# Reshaping a minibinder against a bacterial VWA domain

The target, from a bacterial VWA domain-containing protein: MFGSIPPTLTKDPVMTSDLDAVAFAVNPEPRCACLLVLDVSGSMEGERIDALNEGLQVFQDALRQDELAAKRVEVGILSFGDSVRIVQDFVTADEFVAPTLVADGVTPMGEAVEQGLDMIEARKRVYDANGIAFSSTVPGSS

The starting minibinder, 79 residues long: SSSSLVSFIASALKRYFSDFPILVFTLPDKGDGAEFVVVIVFPEDDDDEEDEEEFEEIEERFEEFEDDPDFFVDIFIEE

The predicted pose of the binder on its target:
Amino acid sequence: MFGSIPPTLTKDPVMTSDLDAVAFAVNPEPRCACLLVLDVSGSMEGERIDALNEGLQVFQDALRQDELAAKRVEVGILSFGDSVRIVQDFVTADEFVAPTLVADGVTPMGEAVEQGLDMIEARKRVYDANGIAFSSTVPGSS
Amino acid sequence: SSSSLVSFIASALKRYFSDFPILVFTLPDKGDGAEFVVVIVFPEDDDDEEDEEEFEEIEERFEEFEDDPDFFVDIFIEE
């Protein structure tokens, strides 16, 4: 027995919250992470932001009605308007609650995309740390 | 399969965000066919110069995925 350090002892910046740990224990289905990157700049004011908010509500309902999507799809939301904001970290579709967004400001879309890809990479690491497979494919059939 | 769940998501996005141009990117993960879906929802804008610069930045960011056969982009723009 030599002094090698098992990989599980390495401090990993991957953040698994207590809420995530419970959710993965209750629902170990593979995940498909869907990130919405939503323009909420001032040009969205009025009917456009109202339509976006309504679309979010109906999207929530559609995901909850599909049994597979409700257990496997996770939804995260970024907005870009005054700044890039994480409106919602990834949660399963059955726990996703459509926000009501307000339009304001100007933020470049590319900045939102960069932060969104960072969110996705972080979520990948959370799935890996918890043994959660990605996509609709079920790992480990007998 | 993974494609059926992505197809469900894409169909839902087309239906429920039909008032907007949207970009849908399906991102593979290490050849597993695993999918992460990025959806960008934005208004049409009369300022074409800013849009062109933003689209170029986005295309550059996704270049790392373009050689993967499971990567695809779907663009839904109303007439």
């Amino acid at each position: 027995m030599f002094g090698s350090i098992p990989p599980t002892l390495t401090k990993d910046p991957v953040m698994t919250s207590d809420l995530d740990a419970v959710a993965f224990a209750v629902n170990p289905e593979p995940r498909c992470a869907c990130l919405l990157v939503l323009d909420v700049s001032g040009s969205m004011e009025g009917e456009r932001i109202d339509a976006l908010n309504e679309g979010l509500q109906v999207f929530q309902d559609a995901l909850r009605q599909d049994e597979l999507a409700a257990k496997r799809v996770e939804v995260g939301i970024l907005s870009f308007g005054d700044s890039v904001r994480i409106v919602q970290d990834f949660v399963t579709a059955d726990e996703f609650v459509a926000p009501t967004l307000v339009a304001d400001g100007v933020t470049p879309m590319g900045e939102a995309v960069e932060q969104g890809l960072d969110m996705i990479e972080a979520r990948k690491r959370v799935y890996d740390a918890n043994g959660i497979a990605f996509s609709s494919t079920v790992p480990g059939s007998s | 399969s993974s494609s059926s769940l992505v197809s469900f998501i894409a169909s839902a996005l087309k239906r429920y965000f039909s008032d907007f141009p949207i970009l849908v990117f399906t991102l593979p993960d290490k050849g597993d066919g695993a999918e992460f879906v990025v959806v960008i929802v934005f208004p049409e804008d009369d300022d074409d110069e800013e849009d062109e610069e933003e689209f170029e930045e986005i295309e550059e960011r996704f270049e790392e995925f373009e050689d993967d056969p499971d990567f695809f982009v779907d663009i839904f723009i109303e007439e």

The site centered on a target strand running from R31 to D39, and the binder's second strand paired with its backbone. On one side, the binder's first helix and the following loop covered the target's helical surface from M44 to R72. On the other, the binder's second strand and second helix met the target from M109 to Y127.

None of these binders was made or tested; all structures and binding effects are predictions. A script chose the replacements, applying each set to the best binder so far, the working design.

## Design 1: S1->D and F36->D

The predicted affinity with S1->D and F36->D trailed that of the starting design. On the binder's second strand, F36 had rested against target A33, I120, K124, Y127 and F134. Aspartate kept only I120 and K124, forming a salt bridge to the lysine while binder D29 lost its own, probably a poor trade for an aromatic ring. At the N-terminus, D1 exchanged a backbone hydrogen bond to target S136 for contact with L68.

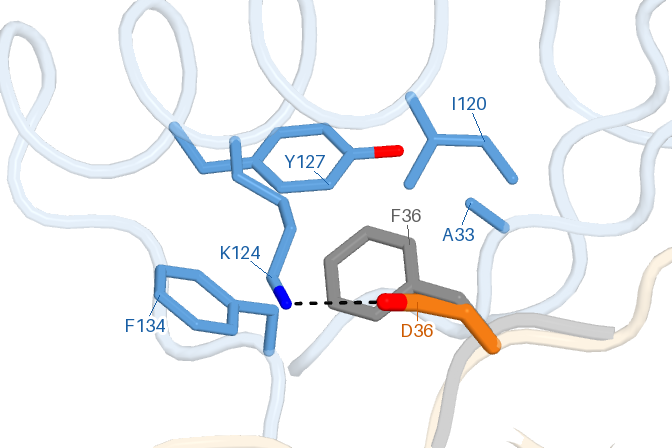
F36->D beside target I120, K124, Y127 and F134, with the old side chain gray, the new one orange and target residues blue. These views use one predicted model apiece and draw its polar contacts as dashes; the text follows the consensus of the predictions, so the two can differ.

## Design 2: A12->K and V38->L

The predicted effect of A12->K and V38->L was stronger binding. Valine on the binder's second strand had only grazed the target, whereas the longer leucine settled against target V37, G116, L117 and I120. In the first helix, K12 kept target F59 and added A62. Either added reach could have helped, and this became the working design.

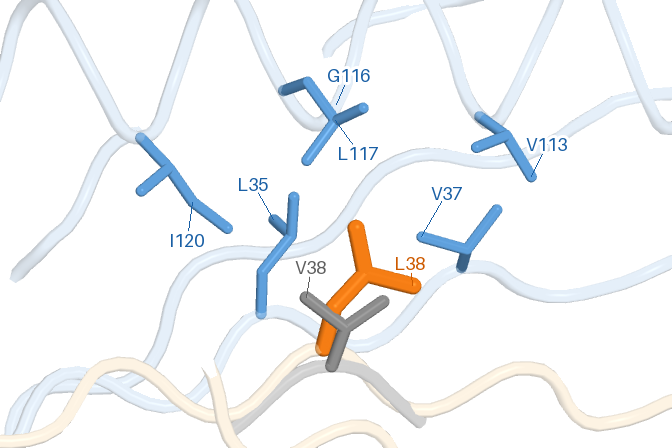
V38->L among target V37, G116, L117 and I120.

## Design 3: L27->M and A34->G

Once L27->M and A34->G were in the sequence, predicted affinity was lower. The binder's first strand lost its light touch on target L117 and I120, and the loop glycine scarcely reached target F134. Binder F36 also lost Y127 and F134, perhaps because glycine loosened the loop leading into it.

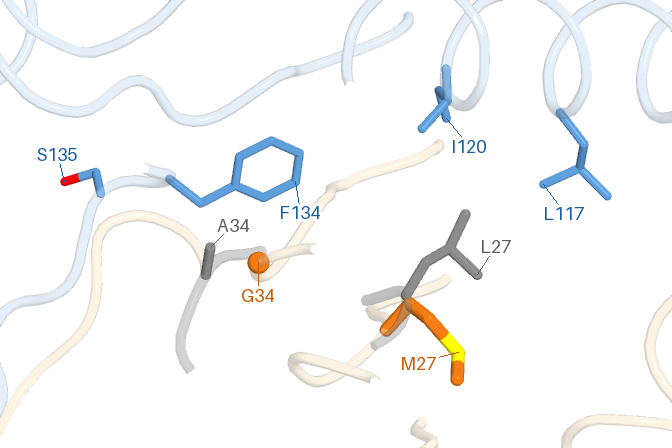
A34->G and L27->M near target L117, I120 and F134.

## Design 4: S2->A and S4->Y

Following S2->A and S4->Y, the modelled complex showed essentially unchanged binding. Both serines, early in the binder's first helix, had made little or no contact. A2 brushed target S136, while Y4 hydrogen-bonded to D66 and lay against L68. These contacts brought no evident gain, and the pair was not kept.

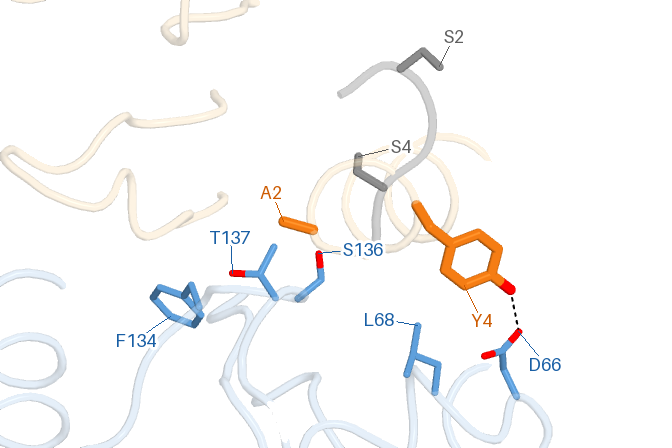
S4->Y and S2->A near target D66, L68 and S136.

## Design 5: Y16->F and L27->T

I'd call Y16->F with L27->T a predicted loser for binding. Without its hydroxyl, the ring in the binder's first helix still covered target V58, F59 and A62. T27 made no lasting contact, and nearby binder D29 lost its salt bridge to target K124. Disturbing that region may have mattered, though neither replacement was tested alone.

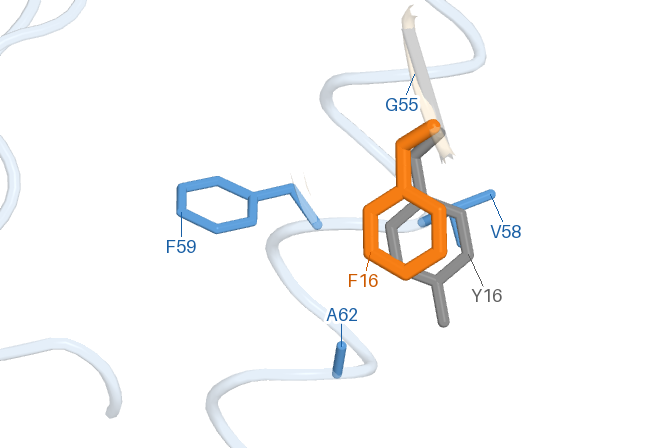
Y16->F against target V58, F59 and A62.

## Design 6: F36->I, L38->A and F55->L

Per the model, F36->I, L38->A and F55->L probably impaired recognition severely. I36 lost target A33, Y127 and F134, and A38 gave up leucine's snug fit. Shrinking both strand residues likely left hydrophobic surface uncovered, which L55's new contact from the second helix to target M109 could not offset.

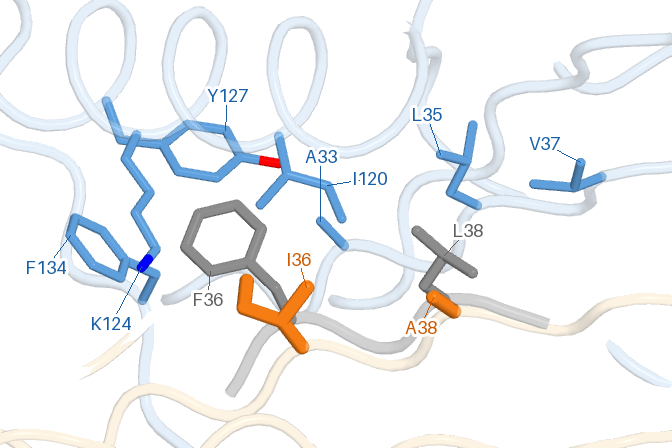
F36->I and L38->A facing target V37, I120, Y127 and F134.

## Design 7: F20->A and A34->G

The predicted affinity with F20->A and A34->G fell far below the working design's. The binder could no longer be placed reliably, leaving no new contacts to interpret. Both positions lay in loops: F20 had covered target M44, R48, A51 and L52, and A34 had met F134. Losing the ring was a plausible cause, although the glycine had also appeared in an earlier design predicted to bind less well.

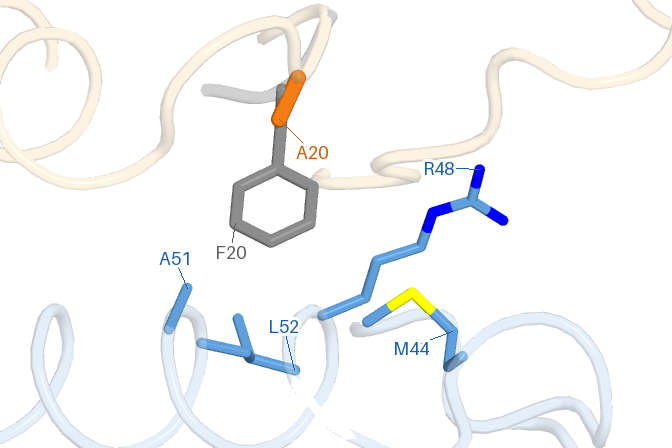
F20->A at target M44, R48, A51 and L52.

## Design 8: D19->T and F20->V

The expected effect of D19->T and F20->V was much weaker binding. Binder position 19 skimmed target A51 before and after, but V20 retained only A51 of the ring's partners. Together with the alanine result, this suggested that the pocket needed bulk as well as hydrophobicity.

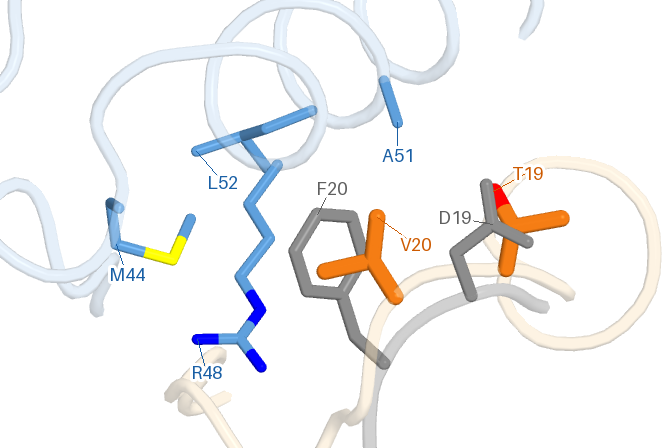
F20->V and D19->T near target M44, R48, A51 and L52.

## Design 9: L38->F and E54->F

With L38->F and E54->F in place, predicted affinity was about the same. Binder F38 gained target L35 and V113 but lost I120, and F54 in the second helix settled on M109. Meanwhile, binder I40 and I58 lost target V113, and F42 lost M109. The rings seemed mostly to redistribute the packing, and the working design stood.

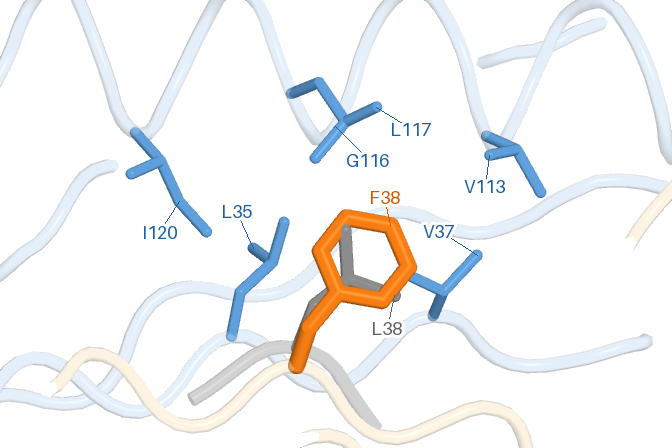
L38->F among target L35, V37, V113, L117 and I120.

## Design 10: L5->M, G33->T and V41->H

Following L5->M, G33->T and V41->H, the modelled complex showed badly impaired binding. Binder V41 had paired with the backbone of target V37 and D39 and nestled against L38 and L52. Histidine hydrogen-bonded to D39 and touched M109, but lost that pairing and packing, perhaps the main cost. M5 in the first helix also lost target R72 and a backbone bond to S136, while loop residue T33 met S135.

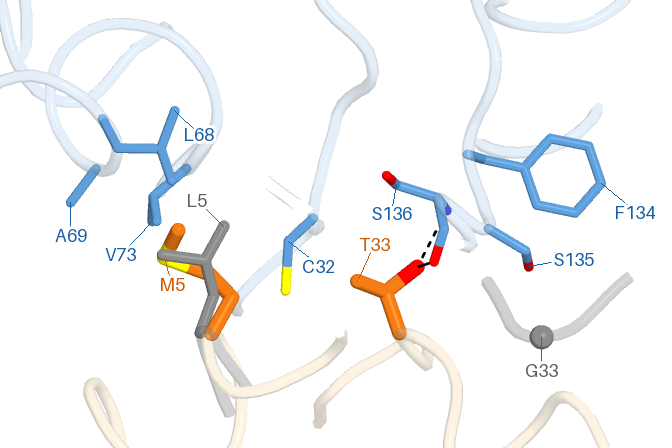
L5->M and G33->T near target C32, L68, A69, V73 and S135.

## Design 11: E35->V and V37->R

I'd call E35->V with V37->R neutral for predicted binding. The binder shifted, and its second strand lost both position 35's contact with target S136 and position 37's backbone bonds to A33 and L35. R37 hydrogen-bonded to S136 instead, and binder S3 paired with target V138. The new contacts may have balanced the losses, but neither replacement was kept.

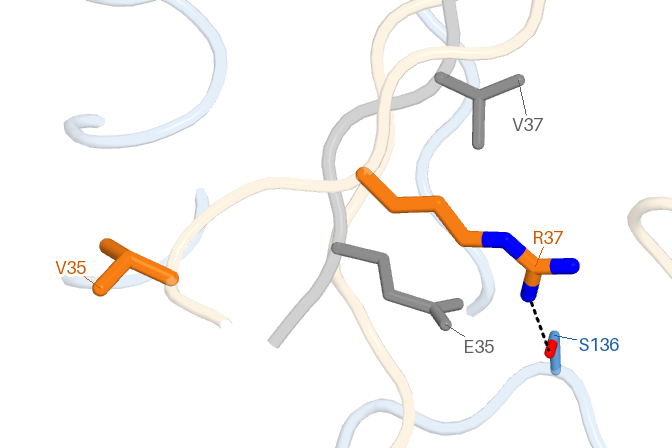
V37->R and E35->V near target S136, with the old binder laid onto the new pose.

## Design 12: I9->L and V37->Y

Per the model, I9->L and V37->Y probably weakened recognition greatly. L9 in the binder's first helix traded target C34 for F59. Y37 preserved the strand pairing and added packing against target C32 and C34. These contacts did not explain so large a drop.

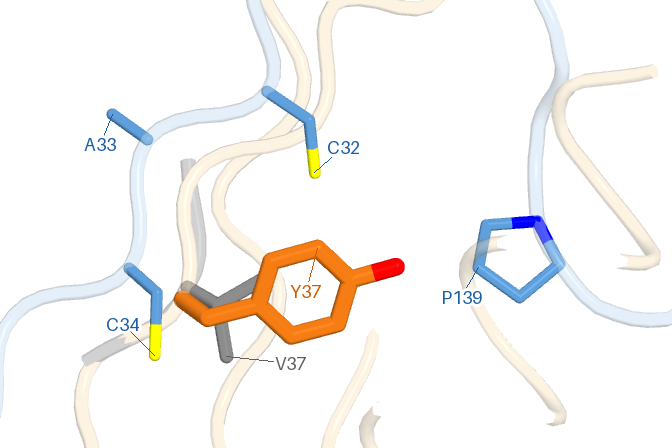
V37->Y beside target C32, A33 and C34.

## Design 13: F36->D, F42->V and I58->V

The predicted affinity with F36->D, F42->V and I58->V trailed far behind the working design's. D36 again bridged to target K124 while abandoning A33, Y127 and F134. In the binder's loop, V42 lost target D39, whereas V58 in the second helix kept M109 and V113. Removing both rings likely cost too much packing.

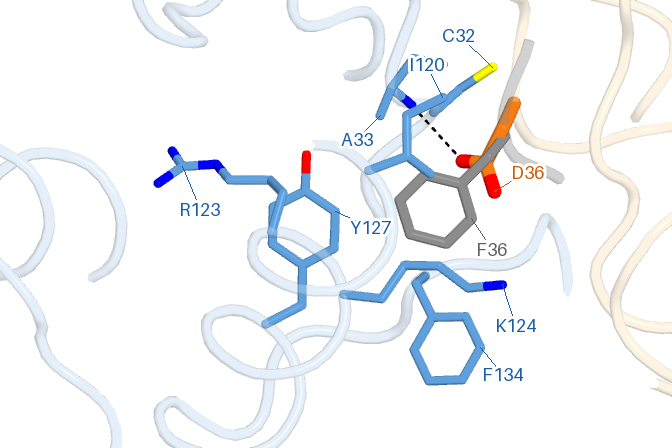
F36->D beside target I120, K124, Y127 and F134.

## Design 14: S4->T and F17->N

The computed effect of S4->T and F17->N was far weaker binding. No trustworthy placement emerged. Binder S4 had hardly met the target, but F17, just beyond the first helix, had covered target L52, G55, L56 and F59. A small polar amide on that greasy surface was the likelier problem.

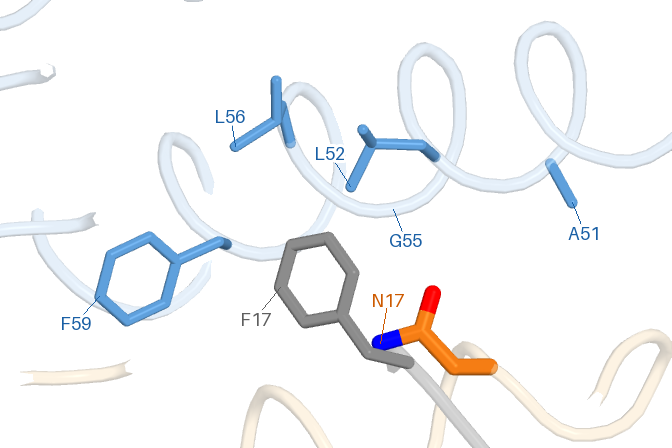
F17->N at target L52, G55, L56 and F59.

## Design 15: S2->A and V41->I

Once S2->A and V41->I were in the sequence, predicted affinity was higher. A2 stayed clear of the target. I41 kept the backbone bonds to target V37 and D39 and the packing on L38, though not L52. The contacts showed no obvious gain, but isoleucine, branched like valine and slightly larger, may have fitted better. This became the working design.

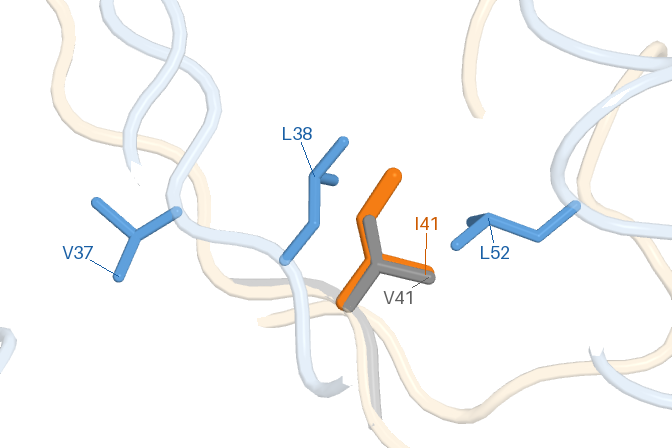
V41->I beside target V37, L38 and L52.

## Design 16: S4->Y, A34->R and E57->K

Following S4->Y, A34->R and E57->K, the modelled complex showed improved binding. None of these binder positions held a stable contact in the working design. R34 now stretched from its loop across target Y127 and A133 and formed a salt bridge with D128. Y4 again engaged D66 and L68, while K57 in the second helix made no lasting contact. Y4's earlier neutral showing hinted at arginine's importance without proving it. All three were carried forward.

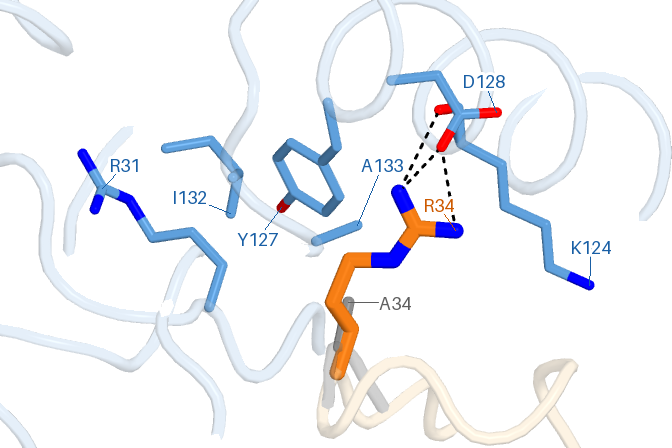
A34->R near target Y127, D128 and A133.

## Design 17: E35->V and E54->A

I'd call E35->V with E54->A a loser for predicted binding. By now, binder E35 paired with the backbone of target R31 and A33, and E54 lay against P108 and hydrogen-bonded to the G110 backbone. Valine and alanine lost those interactions, probably explaining the decline. Both glutamates had been replaced in earlier neutral designs, when they made fewer contacts.

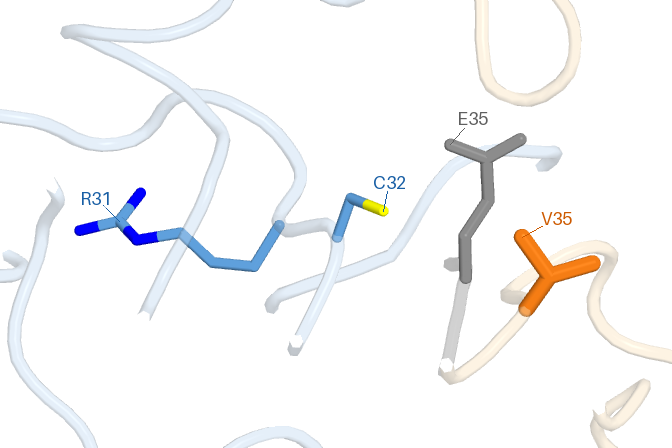
E35->V beside target R31 and C32.

## The resulting binder

Design 16 was the best overall, with a confidently modelled interface and far stronger predicted binding than the start. It carried S2->A, S4->Y, A12->K, A34->R, V38->L, V41->I and E57->K.

Its sequence: SASYLVSFIASKLKRYFSDFPILVFTLPDKGDGREFVLVIIFPEDDDDEEDEEEFEKIEERFEEFEDDPDFFVDIFIEE

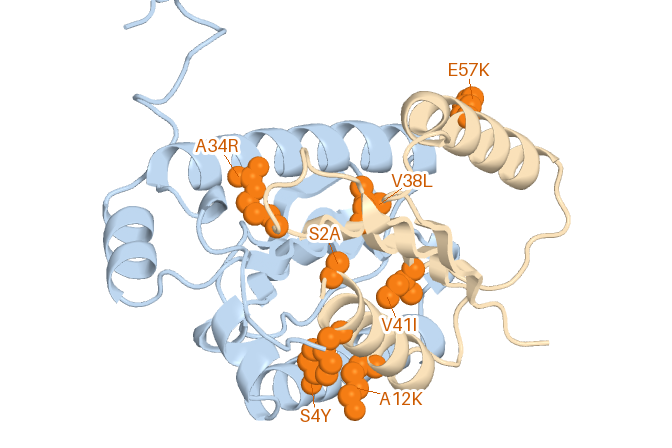
The final complex, with the target pale blue, the binder pale orange and side chains that differ from the start as orange spheres.

## What this target wants

The predictions favored a paired strand with hydrophobic packing on both sides. Binder positions 35, 37, 39 and 41 supplied the backbone bonds, with isoleucine favored at 41. Position 38 suited leucine and tolerated phenylalanine, while phenylalanine at 36 covered target I120, K124 and Y127. Binder I40, F42, I58 and F62 extended that packing across target M109 to L117.

On the other side, the models favored keeping binder F17 and F20 around target L52, alongside the first helix's L5, F8, I9, K12 and Y16. Polar contacts fitted at the edges: binder R34 with target D128, Y4 with D66, and E54 with G110.

Designs were predicted to suffer when they shrank the rings at 17, 20 or 36, or put alanine at 38, glycine at 34 or histidine at 41, although every such replacement came with others. Above all, the predictions favored adding charged contacts without giving up hydrophobic packing.